# Nanobody mutations against a SpoIIAA-like protein

The target was a SpoIIAA-like protein from Flavobacteriaceae.

Target sequence: MRIEDSIYKDKYVKKITIEIGELYFFERFIVSEINEGAHFTWTIAEKIINHAYDHYGKDIKVVYIANRINTYNINPQDWLNFYKERHHLEGLAIVAYTKLGLMNVVLEKIFTQTRLKKFNNLDDAIKWALSLEDSRNLKATNEF

Starting nanobody, numbered sequentially along the chain: EVQLVESGGGLVQAGGSLRLSCVASGITSGLEFAAWYRQPPGNERDWVATILGSLTVYADSVKGRFTVSRDNAKNTLYLQMNSLEPEDTATYYCWDANTEIWGQGTLVTVSS

Backbone model:
């Protein structure tokens, strides 16, 4: 289910369109919805990180929810950049409506079980994101 | 001290084969998350292939001709290069993601 078709459509505080999809900034986490067949490069990941720094501040690790309405891959040239920089995230939730295939194996190699969790629905992913310890990085946005 | 040392480069005729080695020392387990790059004369360093544990992936220009593999016991990463073409001429480098260290490179020259 897309964010704009969900009960969460009125709960995000900022929506950003990037060249490969949409980012929805909530008080405590980010949801992405990436275009079909896109190549998720490290350059794009850096842009998302910068948007997160602008919104939440540089002292806060972000919880990121990949709402995989469409199928896309991390650019293979950049797998090791994602591996090297894996600690930027507080957590990564993958909401998958179809099999992940190779992407599942890649993500499990890049991330650990405690930082990566897979879901089949958006609600459970959001509950998990809200439950992560040290969500204090979202405190500044709560004061609005 | 952590070091990566490439070897196996040299002069080869087009259509020939070479096997490059990258030996990691100073670490107990290196090159499990690693890549091969190449720098053609007068050009920027280009990505060739990646190993991500048991997964391998290749640049389109080398797919089907090059194979990356790793020997755990020897802490060594290999690049088997077959059906070499003159445009494969470059200095080849290995890179380890955990240490972020580059090797010094090994020159491959493919003559037509």
């Amino acid at each position: 289910m897309r964010i704009e078709d969900s009960i969460y459509k009125d709960k995000y505080v900022k929506k950003i369109t990037i060249e490969i999809g949409e980012l929805y900034f909530f008080e405590r986490f980010i949801v992405s919805e990436i275009n079909e067949g896109a190549h998720f490069t490290w350059t794009i990941a850096e842009k998302i990180i910068n948007h997160a720094y602008d919104h939440y501040g540089k002292d806060i690790k972000v919880v990121y929810i990949a709402n995989r309405i469409n199928t896309y891959n991390i650019n293979p040239q950049d797998w090791l950049n994602f591996y090297k920089e894996r600690h930027h995230l507080e957590g990564l939730a993958i909401v998958a409506y179809t099999k992940l295939g190779l992407m599942n194996v890649v993500l499990e190699k890049i991330f650990t079980q405690t930082r990566l969790k897979k879901f089949n629905n958006l609600d459970d992913a959001i509950k998990w994101a809200l439950s992560l310890e040290d969500s204090r990085n979202l405190k500044a946005t709560n004061e609005f | 001290e952590v070091q990566l040392v490439e070897s196996g480069g040299g002069l080869v005729q087009a259509g020939g084969s070479l096997r490059l080695s990258c030996v990691a020392s100073g670490i107990t387990s290196g090159l499990e998350f690693a890549a091969w790059y190449r720098q053609p004369p007068g050009n920027e360093r280009d990505w060739v292939a990646t190993i991500l544990g048991s997964l391998t992936v290749y640049a389109d220009s080398v797919k089907g001709r090059f194979t990356v593999s790793r020997d755990n016991a020897k802490n060594t990463l290999y690049l088997q290069m077959n059906s070499l073409e003159p445009e494969d001429t470059a200095t080849y480098y290995c890179w380890d993601a955990n240490t972020e260290i580059w090797g010094q490179g090994t020159l491959v020259t493919v003559s037509s």

All structures and binding effects described here were computed, not measured.

## CDR2 near the target's W79

The first variant changed L to Q at position 52 of the binder, where the leucine lay against the target's W79 and K109. The binder bearing Q52 was predicted to engage the target far less tightly than its parent, the starting design. It could not be placed on the target with confidence. A polar amide was probably a poor substitute for a hydrocarbon beside the tryptophan ring.

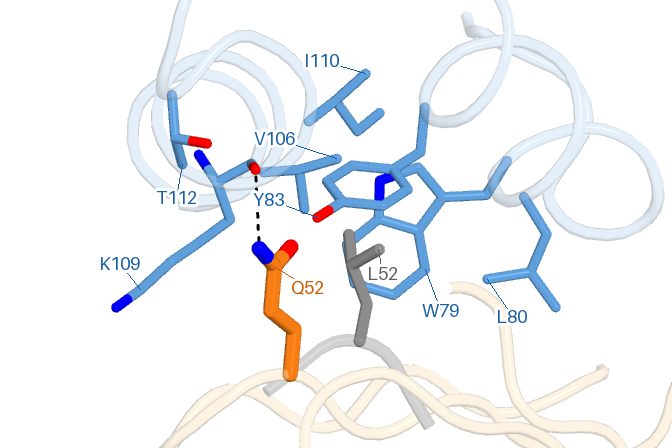
L to Q at position 52 is shown near W79 and K109, with the old side chain gray, the new one orange and target residues blue. Throughout, dashed lines are the polar contacts of just the one model drawn; the description keeps to bonds found in a majority of the models.

The next mutation was L to Y at position 55, whose leucine touched W79, L102, V105 and V106 on the target. Predicted binding was sharply reduced. Of those partners, the tyrosine kept only L102, which suggested that a long, flat ring could not follow a hydrophobic surface that suited the branched leucine.

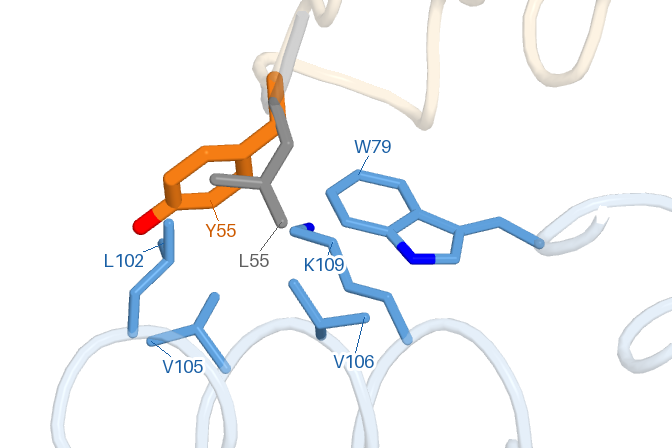
L to Y at position 55 is shown with the target's W79, L102, V105, V106 and K109.

## CDR1 near the target's L80 and Y83

Another variant changed A to F at position 34, where the alanine only grazed the target's L80. Under this mutation, the computed affinity moved steeply downward, and no reliable binding mode emerged. This position commonly faces into the nanobody fold, so a large ring may have displaced the neighbouring binding residues.

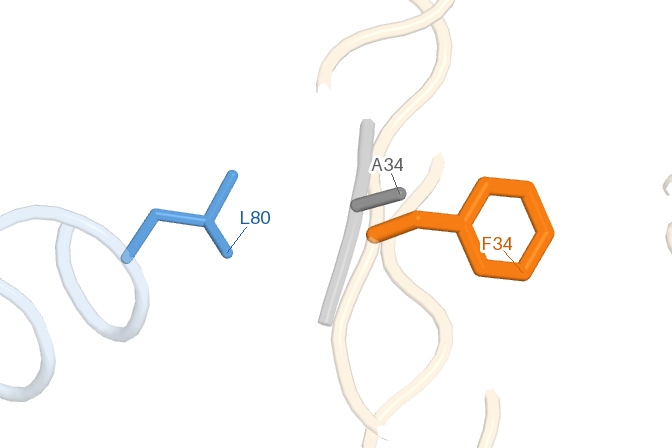
A to F at position 34 is shown with the target's L80.

Next door, F to L at position 33 replaced a ring that rested on the target's Y83. This binder was expected to hold the target much less tightly than the parent did. The leucine still touched Y83, but binder L55 lost its packing on target V106, binder N98 its packing on Y83, and binder E100 its salt bridge with target K84. The aromatic ring may have helped seat the whole interface.

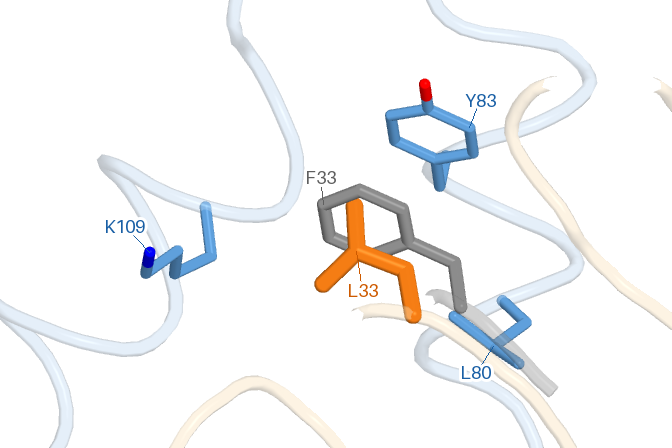
F to L at position 33 is shown with the target's L80, Y83 and K109.

The same phenylalanine, with its contact to Y83, was then changed by F to Y at position 33. Modelled binding improved, and this variant became the parent. The tyrosine kept Y83, added packing on the target's L80 and formed a hydrogen bond to the backbone of target K109. Tyrosine is phenylalanine plus a hydroxyl, so the gain likely came from keeping the ring while reaching a polar partner.

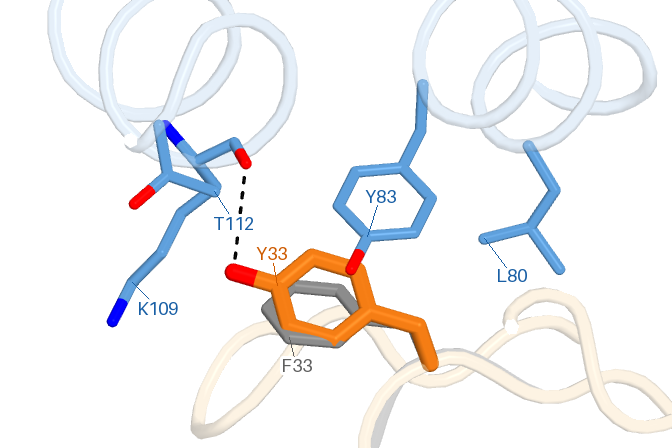
F to Y at position 33 is shown with the target's L80, Y83, K109 and T112.

On this new parent, A to G at position 34 removed the methyl group of a residue that scarcely met the target's L80. The predicted affinity moved downward. The glycine had the same marginal contact, so the interface offered no explanation. Glycine may have loosened the backbone beside the binder's Y33.

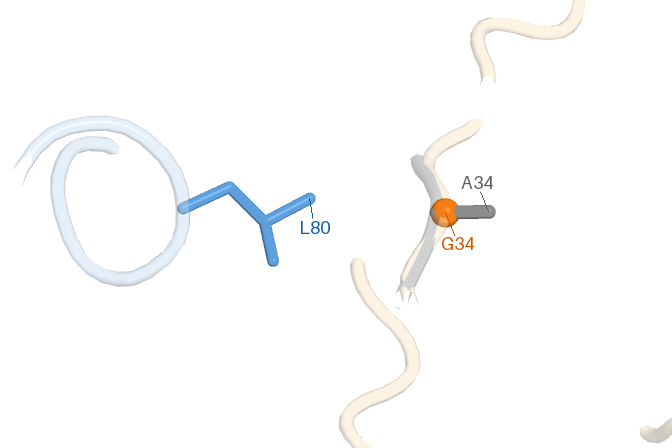
A to G at position 34 is shown with the target's L80.

Y to S at position 33 then replaced the tyrosine that touched the target's L80 and Y83 and bonded to the K109 backbone. The serine variant was predicted to bind far more weakly than the parent, and its position on the target was uncertain. Serine has a hydroxyl too, but it was probably too short to deliver it to K109, and it had no ring to pack.

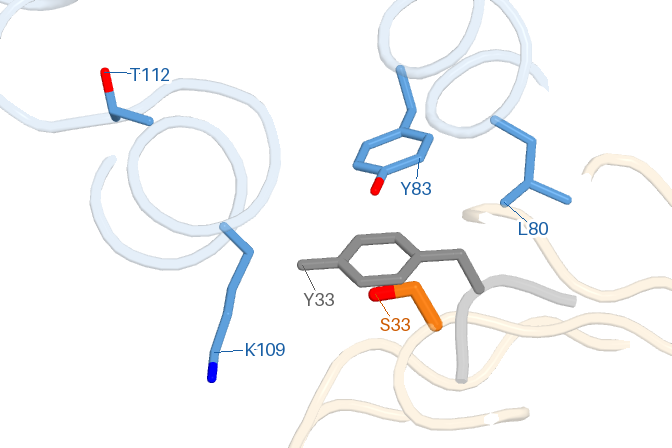
Y to S at position 33 is shown with the target's L80, Y83, K109 and T112.

## CDR3 and the neighbouring loops

In CDR3, A to D at position 97 altered a small residue nestled against the target's L80 and Y83. Computed binding was greatly reduced. The nanobody adopted a different pose, in which the aspartate touched target V106 and formed salt bridges with K109 and K118. Burying a charge against L80 and Y83 was probably too costly, and the new salt bridges did not appear to compensate.

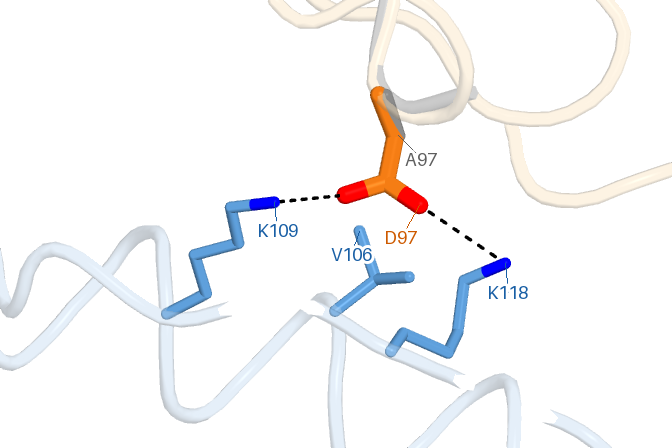
A to D at position 97 is shown with the target's V106, K109 and K118, with the parent laid onto the variant's pose.

In CDR2, I to M at position 51 changed a residue that only brushed the target's L80. The modelled affinity hardly moved, and the parent was retained. Methionine stayed just as peripheral, although the binder's L52 gained a contact with target I110. Exchanging similar hydrophobic side chains so far from the target seemed to matter little.

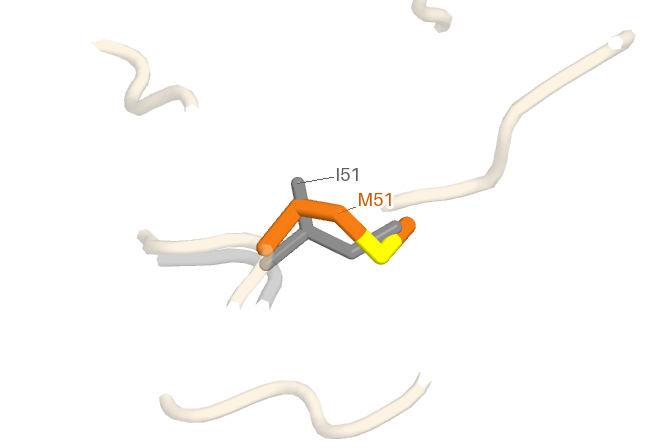
I to M at position 51 is shown, with no target residue close enough to be drawn.

The following variant changed E to P at position 100, where the glutamate packed against the target's K84 and formed a salt bridge with it. The binder bearing P100 was predicted to engage the target about as tightly as the parent, and the mutation was not kept. Proline preserved the packing without the charge. The salt bridge therefore seemed to contribute little, as is common when water competes for exposed charges.

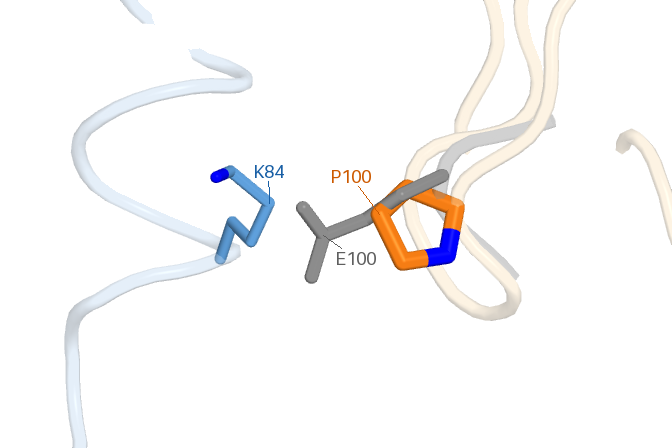
E to P at position 100 is shown with the target's K84.

N to S at position 98 shortened a residue that both hydrogen-bonded to the target's Y83 and lay against it. Predicted binding fell sharply. The serine made no lasting contact with the target, and a contact gained between binder L55 and target L102 did not offset the loss. Asparagine's reach and amide geometry probably mattered more than polarity alone.

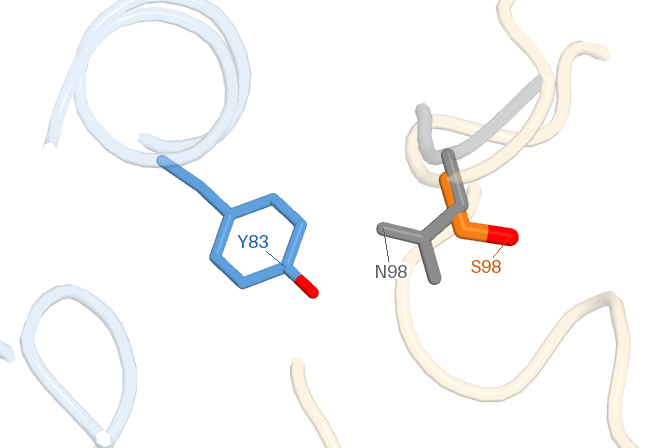
N to S at position 98 is shown with the target's Y83.

In CDR1, Y to D at position 33 replaced the tyrosine that spanned the target's L80, Y83 and K109 backbone. The expected affinity moved far downward, with no dependable placement of the nanobody. Like leucine and serine, aspartate lacked the ring, and it would also have brought a charge up against L80 and Y83.

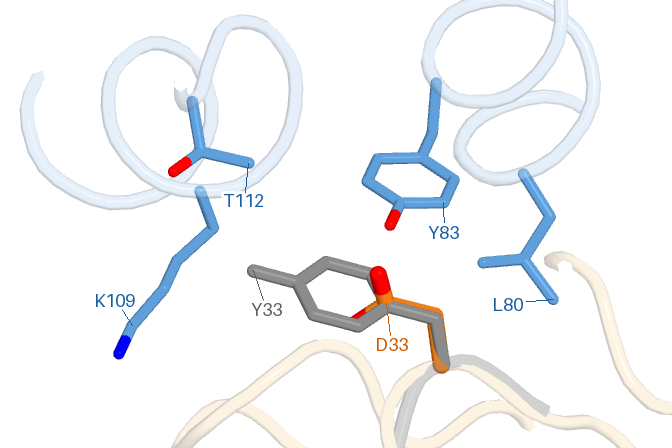
Y to D at position 33 is shown with the target's L80, Y83, K109 and T112, with the variant laid onto the parent's pose.

Nearby, A to L at position 35 enlarged a residue that made only glancing contact with the target's L80. This binder was predicted to engage the target less tightly than the parent. The leucine did pack on L80, and binder T50 gained a hydrogen bond to the backbone of target P76, while binder L55 traded target V106 for L102. The extra bulk may have nudged the nanobody into a poorer fit despite the added contacts.

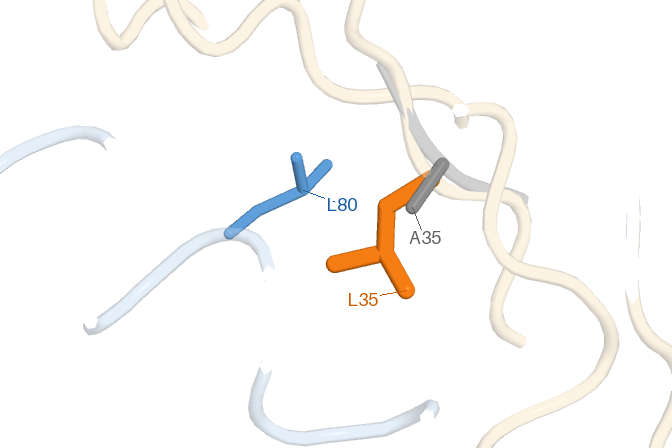
A to L at position 35 is shown with the target's L80.

## CDR2 along the target's W79 and K109

L to N at position 55 replaced a leucine that, in the current parent, rested on the target's W79 and V106. Modelled binding was strongly reduced, and no convincing complex was found. Asparagine is close to leucine in shape, so its polarity was the likely problem. Together with the tyrosine variant, this suggested that the site needed a side chain both nonpolar and moderate in size.

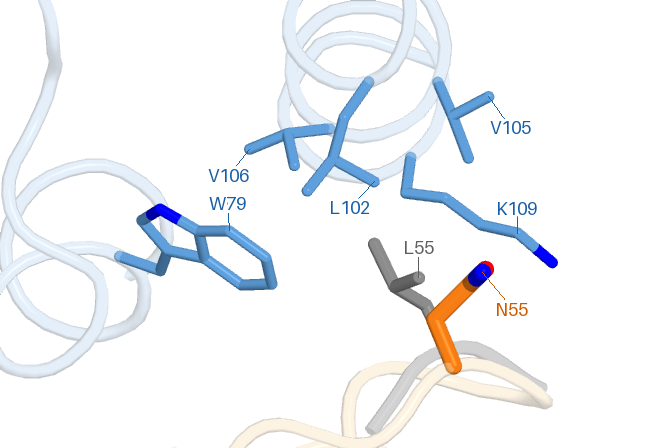
L to N at position 55 is shown with the target's W79, L102, V105, V106 and K109.

V to K at position 57 changed a valine that sat against the target's P76 and W79. The computed affinity dropped steeply. The lysine left both partners and only skimmed target Y83, K109 and T112. The binder's Y33 also lost its bond to the K109 backbone, and its A97 and N98 no longer packed on Y83. A long, charged side chain probably could not occupy the valine's nonpolar site, forcing the nanobody to shift.

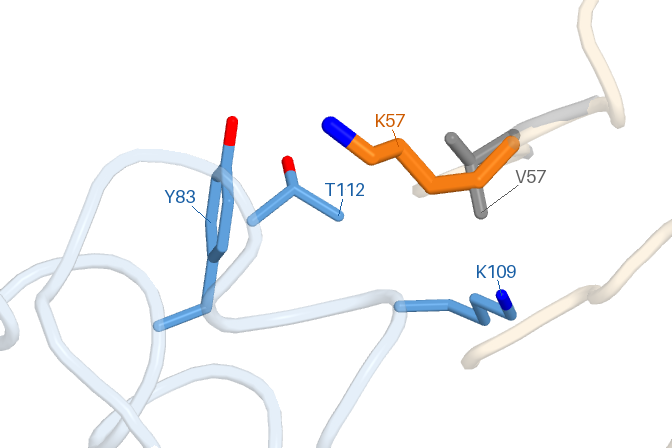
V to K at position 57 is shown with the target's Y83, K109 and T112, with the parent laid onto the variant's pose.

S to N at position 54 lengthened a residue that barely reached the target's K109. This variant was expected to bind about as tightly as the parent, which stayed in place. The asparagine formed a hydrogen bond to K109, but a bond at the rim of an interface may do little more than replace one made with water.

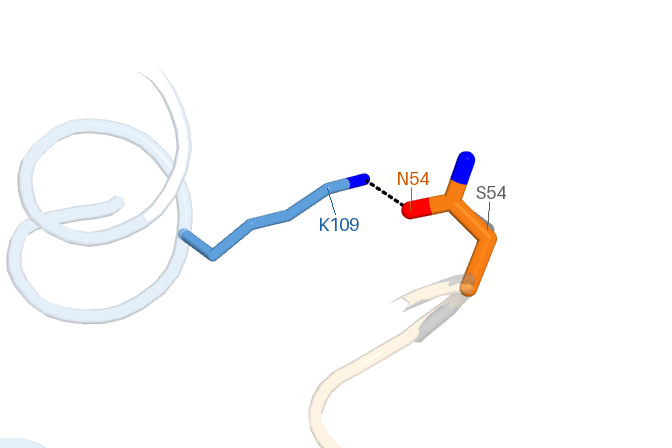
S to N at position 54 is shown with the target's K109.

L to M at position 52 replaced a leucine that now touched the target's W79, L80 and K109. Predicted binding improved, and the mutation was kept. Methionine held all three contacts and extended to target I110. Its longer, flexible chain probably filled the site more fully while remaining nonpolar, unlike the similarly long glutamine tried earlier.

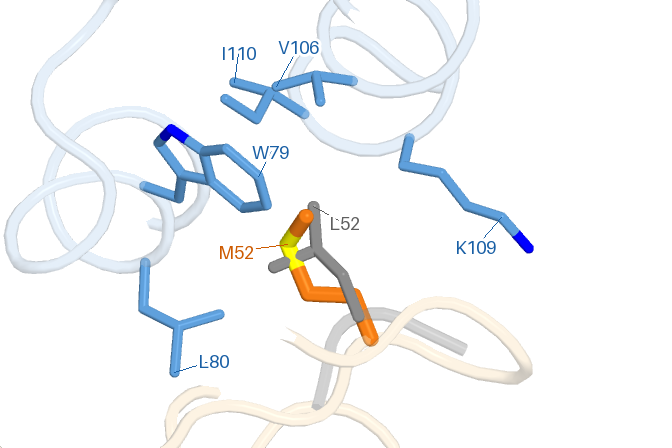
L to M at position 52 is shown with the target's W79, L80, V106, K109 and I110.

## The interface as a whole

The best design carried two mutations, F to Y at position 33 and L to M at position 52. It was predicted to bind far better than the starting nanobody, with a confidently modelled interface.

Final sequence: EVQLVESGGGLVQAGGSLRLSCVASGITSGLEYAAWYRQPPGNERDWVATIMGSLTVYADSVKGRFTVSRDNAKNTLYLQMNSLEPEDTATYYCWDANTEIWGQGTLVTVSS

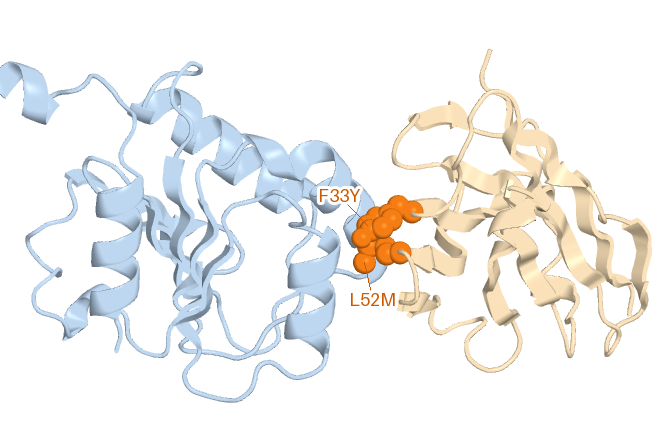
The final complex is shown with the target pale blue, the binder pale orange and the side chains that differ from the start as orange spheres.

The predictions favored a binder that covered the largely hydrophobic helical surface formed by the target's P76, W79, L80, Y83, V106 and I110. Binder position 33 needed an aromatic ring, preferably tyrosine, which also bonded to the target's K109 backbone. CDR2 did best with nonpolar side chains: methionine at 52, leucine at 55 and valine at 57. In CDR3, the small A97 and the hydrogen-bonding N98 suited the target's Y83. The binder's W47, T50 and W95 also packed against the target, but were never varied.

The substitutions tried at binder positions 51, 54 and 100 made little predicted difference, even when a hydrogen bond was gained or a salt bridge lost. The predictions argued against polar or charged replacements at 52, 55, 57 and 97, a bulky ring at 55, a shorter side chain at 98 and loss of the ring at 33. They also favored keeping alanine at 34 and 35, where added bulk, or glycine at 34, weakened the computed binding.